Design review of a nanobody against metallo-beta-lactamase type 2

The target is metallo-beta-lactamase type 2, a bacterial zinc enzyme that hydrolyses beta-lactam antibiotics.

Target sequence: MELPNIMHPVAKLSTALAAALMLSGCMPGEIRPTIGQQMETGDQRFGDLVFRQLAPNVWQHTSYLDMPGFGAVASNGLIVRDGGRVLVVDTAWTDDQTAQILNWIKQEINLPVALAVVTHAHQDKMGGMDALHAAGIATYANALSNQLAPQEGMVAAQHSLTFAANGWVEPATAPNFGPLKVFYPGPGHTSDNITVGIDGTDIAFGGCLIKDSKAKSLGNLGDADTEHYAASARAFGAAFPKASMIVMSHSAPDSRAAITHTARMADKLR

Starting nanobody, numbered sequentially along the chain: EVQLVESGGGLVQAGGSLRLSCVASGIAFRRVFMAWYRQPPGNERDWVATIPRGGTAFADSVKGRFTVSRDNAKNTLYLQMNSLEPEDTATYYCWDMLRKIWGQGTLVTVSS

Modelled complex:
Amino acid sequence: MELPNIMHPVAKLSTALAAALMLSGCMPGEIRPTIGQQMETGDQRFGDLVFRQLAPNVWQHTSYLDMPGFGAVASNGLIVRDGGRVLVVDTAWTDDQTAQILNWIKQEINLPVALAVVTHAHQDKMGGMDALHAAGIATYANALSNQLAPQEGMVAAQHSLTFAANGWVEPATAPNFGPLKVFYPGPGHTSDNITVGIDGTDIAFGGCLIKDSKAKSLGNLGDADTEHYAASARAFGAAFPKASMIVMSHSAPDSRAAITHTARMADKLR
Amino acid sequence: EVQLVESGGGLVQAGGSLRLSCVASGIAFRRVFMAWYRQPPGNERDWVATIPRGGTAFADSVKGRFTVSRDNAKNTLYLQMNSLEPEDTATYYCWDMLRKIWGQGTLVTVSS
């Protein structure tokens, strides 16, 4: 731990930062620091993206879509080193941003990407599929996600995952996934949303299903299953009972309180 | 290649209405992220409306007067402009925020 810097409220130099005008061209409403996670000390800016190391072999990738009137919306996924190979969870918002993830992997890890798994058929999770395919990377999604992909404007993954009645992925559909433990918790944020635990770590990825422990809403519910959302959030928590770091699409990693808080908010949707 | 073509502009008296269309080709339109902008004569482009999944946002100057809709079967985004004012005079553009592609624009002139 570094010595507490006296200038930690150098955010108190907000007058100087505002006067710097470095981001004066920011979109209207850009002053909402809670629209997606903020950069922290130790984060790496790379091109248009931000990378954060969460564990010795696990990084979070963060990409941004500037939505006029809503601000910049962050979306997170994961990069996992498994011995001599790399596994990716979710694309960025776009093909260009996803290519930047691959460039970062080449620069910082320099190992081949063996596969990617994407967690549902929305732009922030599957928007970069062409970049993965152009790079020769095997791609996997819930069979339902692949079925929905055309109507959602997404390119389907090459391979479909299927799930047992208890929510765990059928092993034959997820060959050589190494530490990636894929679980379908039930419909919630969408009908097809899946989650991923990282075996050998304290990390579980809830994708867009899980919101942080201080979130004021469940976000976009346009495709949500409001009847089953709470049960699905709780099923995710039960599937990964040892995970103490919960990674999610639109907030910084959080404790298991993110799961409890999400489920309590979702209880109110019923 | 992705192309966006706006239409529906023209001359209208203050208080009148127009409906603009933006037809997209070369993309799967169903869940695209689009926005409307306008460029008044001699000025920079100003944001008008954003049509993301699940909601719509409008600039304060047009709230309550403008609405948006889409027809996915026709790959078309609409901007309904009501209670037009001379200050609404501009070339109107649709914008694909994912691919950063502008349409060619359609001119709206609101006479007093």

The site on the target spans a largely hydrophobic stretch of strand and loop from L65 to F70, a helical patch from P150 to E152, and loop residues including W93, H122, Q123, N220 and D223. All structures are computed, and each outcome comes from comparing the scores of predicted interfaces, with nothing measured. Replacements are always in the binder, and each design is made from the running best and compared with it.

1. G55→L/A57→L/L98→G is predicted to be deleterious. In CDR3, L98 lies against target L65, T94 and Q123, whereas glycine only grazes the last two. In CDR2, L55 finds no lasting partner, and L57 keeps target F70 but loses G69. The binder shifts, and lost packing is a plausible cause of the decline.

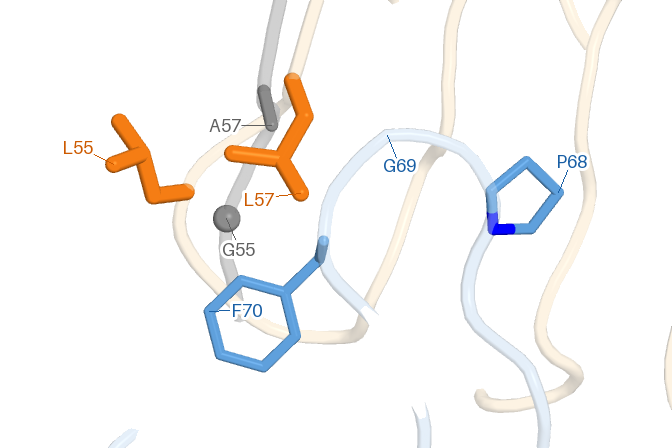
A57→L and G55→L near target P68, G69 and F70, with old side chains gray, new ones orange and target residues blue. Here and below, any dashes link polar atoms that lie close in one sampled model; the text counts only contacts that most of the models share.

2. R31→K/F33→L/L98→K is inferior by the score. In CDR1, F33 spans target L65, M67, W93 and Q123, but the smaller leucine reaches only M67. K31 keeps the salt bridge to target D223 and drops the one to E152. K98 leaves target L65 and T94 for G127 and M154 as the pose moves. Thinner hydrophobic coverage may be the cost.

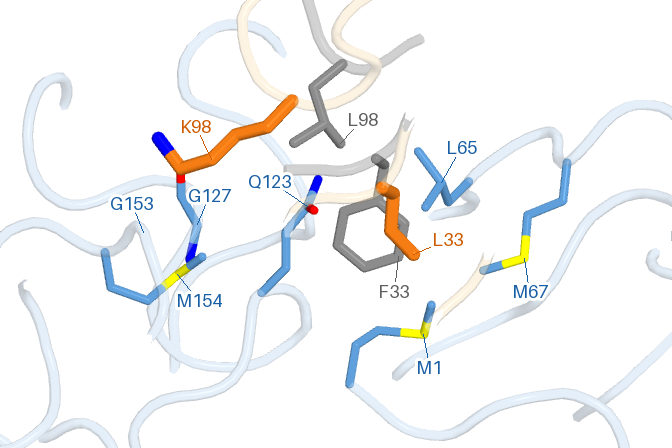
L98→K and F33→L with target L65, M67, Q123, G127 and M154.

3. R31→F/T50→S/R53→S is predicted to diminish binding. The complex cannot be placed reliably, so its contacts are unknown. The replacements remove both arginines that pair with target E152 and D223, and the methyl group of CDR2's T50, a residue that rests on target F70. Their effects cannot be separated.

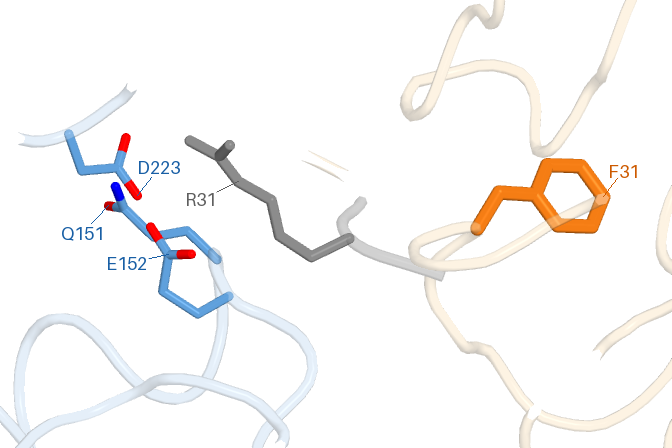
R31→F overlaid on the earlier pose, beside target Q151, E152 and D223.

4. M97→I is superior by the score and becomes the running best. This CDR3 methionine touches target L65, M67 and P68, while isoleucine touches only the last two, so added contact does not explain the gain. A stiffer, beta-branched side chain may fit this hydrophobic ridge better.

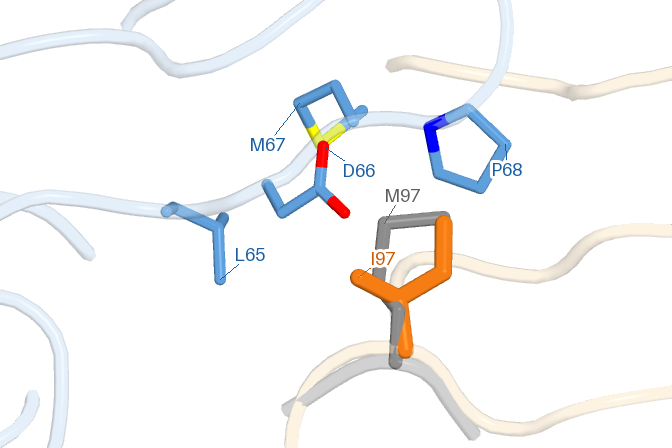
M97→I beside target L65, D66, M67 and P68.

5. R30→Y/R31→I/I97→L is predicted to be neutral, and the running best stands. Position 30 in CDR1 trades a hydrogen bond to the backbone of target Q151 for packing on G153. I31 loses both salt bridges, and L97 still meets target M67 and P68 in a shifted pose. The charge of R31 thus appears dispensable, unless the other replacements compensate.

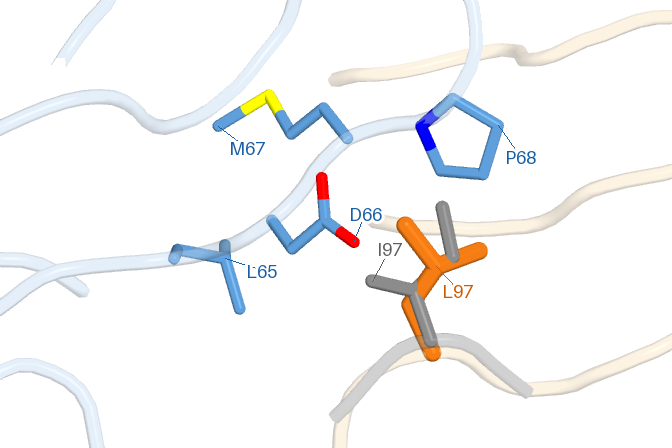
I97→L beside target L65, D66, M67 and P68.

6. R31→Y/T50→I/G55→Y is predicted to diminish binding sharply. Y31 exchanges its salt bridges for packing along target Q151 to G153 and a hydrogen bond to the Q151 backbone, while Y55 only brushes target M67. I50 touches target P68 and F70 but has no hydroxyl for threonine's bond to the P68 backbone. That loss may contribute, though the whole pose also moves.

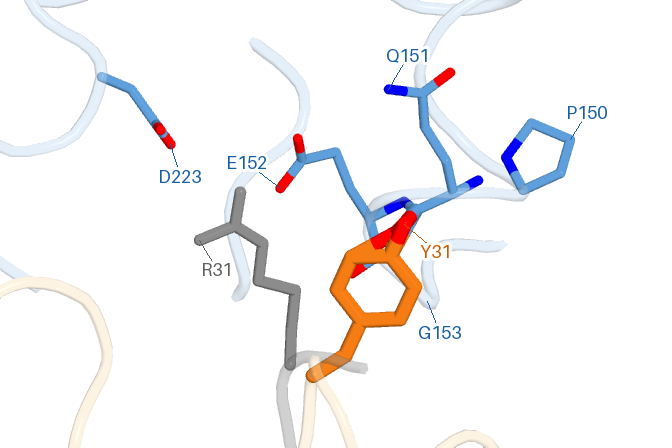
R31→Y with target P150, Q151, E152, G153 and D223.

7. T50→N is inferior by the score. Asparagine preserves the hydrogen bond to the backbone of target P68, but it packs against that proline instead of F70. The binder shifts, and its A57 also leaves F70. This single replacement suggests that the hydrogen bond is not enough, and that threonine's compact shape and methyl group matter too.

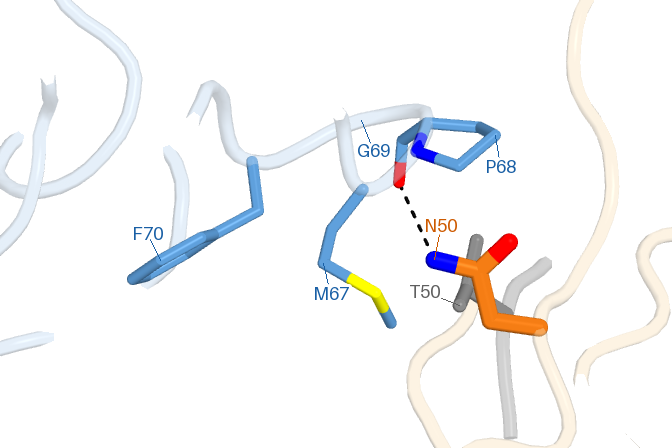
T50→N beside target M67, P68, G69 and F70.

8. F33→L/A57→S/I97→R is predicted to be strongly deleterious, and no dependable pose emerges. In the running best, F33 and I97 share target M67, and A57 meets F70. Removing a ring while bringing a charge and a hydroxyl to this nonpolar surface probably suits it poorly.

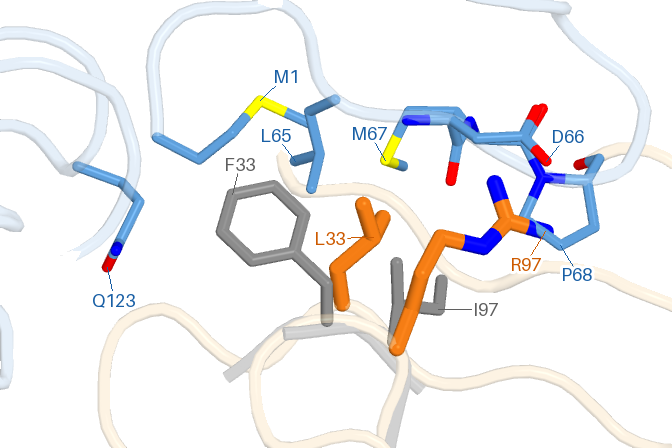
I97→R and F33→L overlaid on the earlier pose, near target L65, M67, P68 and Q123.

9. R53→V/G55→D/L98→H is predicted to diminish binding. In CDR2, R53 lies on target H122 and pairs with D223, whereas valine meets only N220. D55 skims target F70, and H98 gains a hydrogen bond to Q123 but gives up L65. The binder shifts, and its new contacts seem not to repay the lost salt bridge and hydrophobic packing.

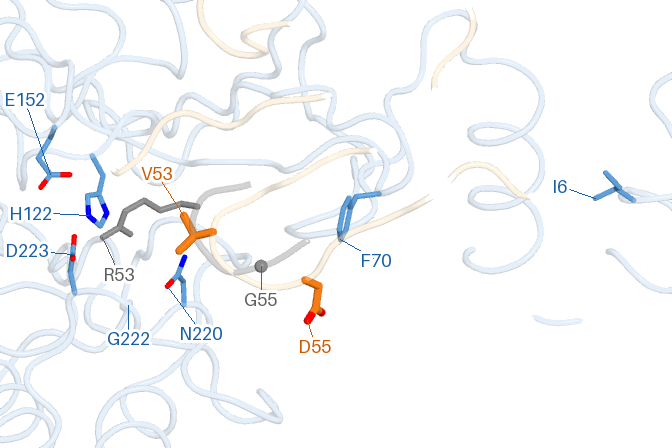
R53→V and G55→D with target F70, H122, E152, N220 and D223.

10. V32→Y/F33→Y/L98→V is predicted to boost binding, and all three replacements are carried forward. F33 in the running best touches target M67 and Q123, and Y33 adds L65 and W93. V98 retains leucine's contacts with target L65 and Q123, while position 32 has no stable contact before or after. Binder R31 loses its bridge to D223, and R30 gains a hydrogen bond to Q123. Broader aromatic packing is a likely contributor, though it is not isolated.

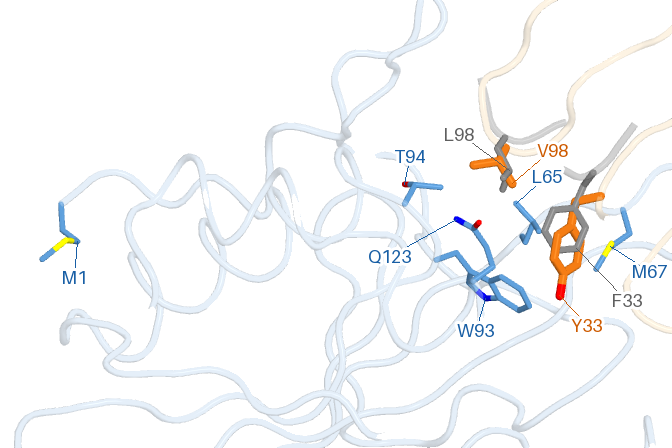
F33→Y and L98→V with target L65, M67, W93, T94 and Q123.

11. R31→H/Y33→F/V98→E is far inferior by the score, and its pose is too uncertain to read. It removes the arginine paired with target E152 and the hydroxyl of Y33, and puts an acid where valine meets target L65 and Q123. Since phenylalanine serves at 33 in earlier complexes and R31 appears dispensable, glutamate is the main suspect.

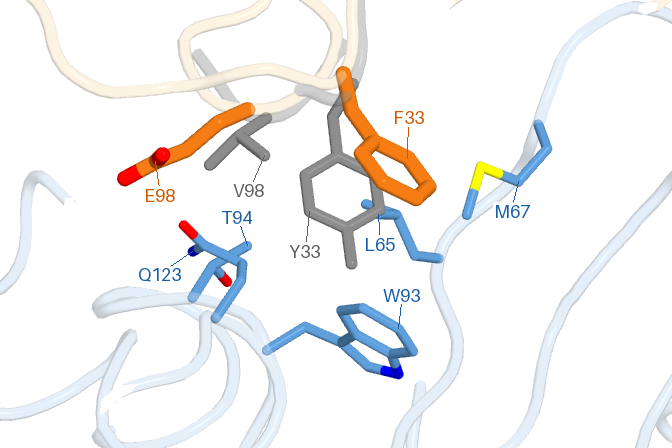
Y33→F and V98→E overlaid on the earlier pose, near target L65, M67, W93 and Q123.

12. R31→F/P52→T/R99→K is predicted to be beneficial and becomes the running best. In CDR2, T52 keeps proline's contact with target F70 and adds M67. F31 gives up the salt bridge to E152 and finds no steady partner, and position 99 has none before or after. Binder R30 moves its hydrogen bond from target Q123 to the Q151 backbone and packs on Q151 and G153. Either new set of contacts could help. R31→F also appears in design 3, so its own effect is unresolved.

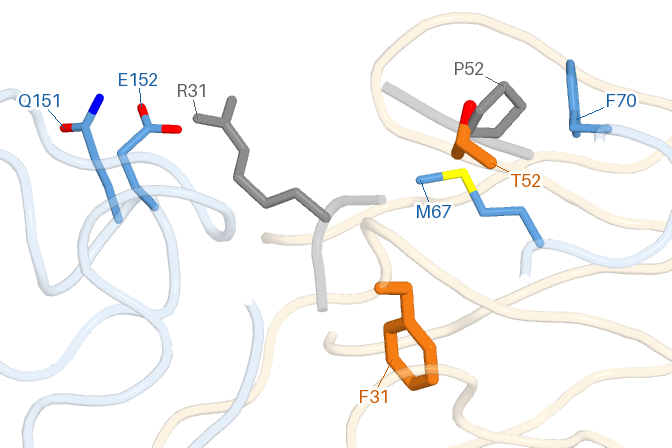
P52→T and R31→F with target M67, F70, Q151 and E152.

13. G55→I leaves the score about level and is not kept. Isoleucine packs against target F70, which glycine only grazes, but binder T50 and T52 lose that ring and A57 loses G69. The extra bulk seems to redistribute packing without improving it.

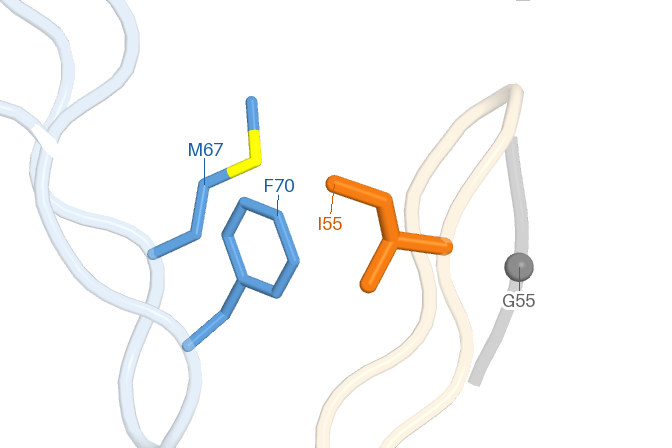
G55→I beside target M67 and F70.

14. Y32→D/G54→A/I97→L is predicted to be neutral and is not carried forward. In the running best, Y32 now bonds to the backbone of target Q151 and lies on E152, while aspartate scarcely reaches E152. A54 loses glycine's faint touch on target N220, and L97 keeps P68 while exchanging L65 for M67. Binder R30 gains packing on E152, which may offset the lost tyrosine.

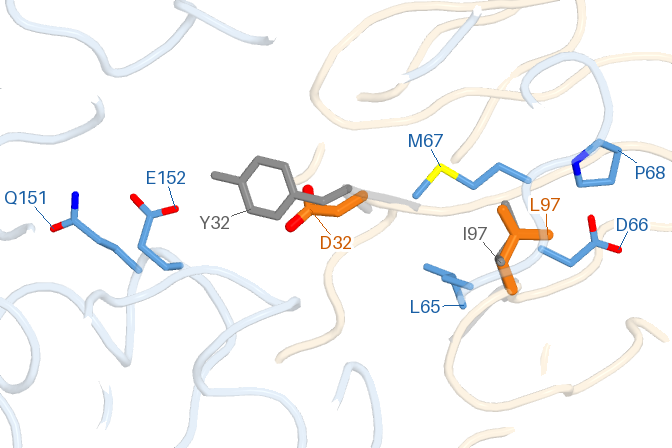
I97→L and Y32→D with target L65, M67, P68, Q151 and E152.

Design 12 is the best overall, far superior to the start by the score and with a confidently predicted interface. It carries R31→F/V32→Y/F33→Y/P52→T/M97→I/L98→V/R99→K.

Final sequence: EVQLVESGGGLVQAGGSLRLSCVASGIAFRFYYMAWYRQPPGNERDWVATITRGGTAFADSVKGRFTVSRDNAKNTLYLQMNSLEPEDTATYYCWDIVKKIWGQGTLVTVSS

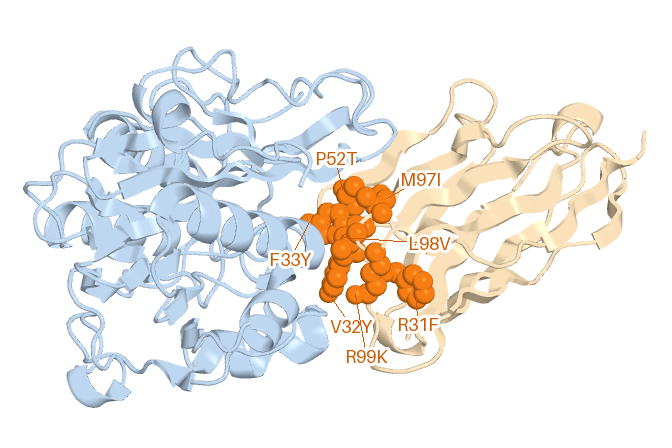
The final complex, with the target pale blue, the binder pale orange and side chains that differ from the start as orange spheres.

The predictions favor close packing on the target's L65 to F70 stretch. The binder does best with an aromatic ring at 33, where tyrosine spans target L65, M67, W93 and Q123, and with branched aliphatic residues at 97 and 98. Framework W47, T50, T52 and the small A57 cover the target from M67 to F70, with T50 supplying both a backbone hydrogen bond and nonpolar contact. On the polar side, the predictions favor keeping R53 against target H122, E152 and D223, while positions 30 to 32 are more forgiving.

Replacing T50 is disfavored, and bulk at 55 brings no predicted gain. Leucine at 33, arginine at 97, glycine or polar residues at 98, and loss of R53 are also best avoided, though that evidence comes only from combined replacements.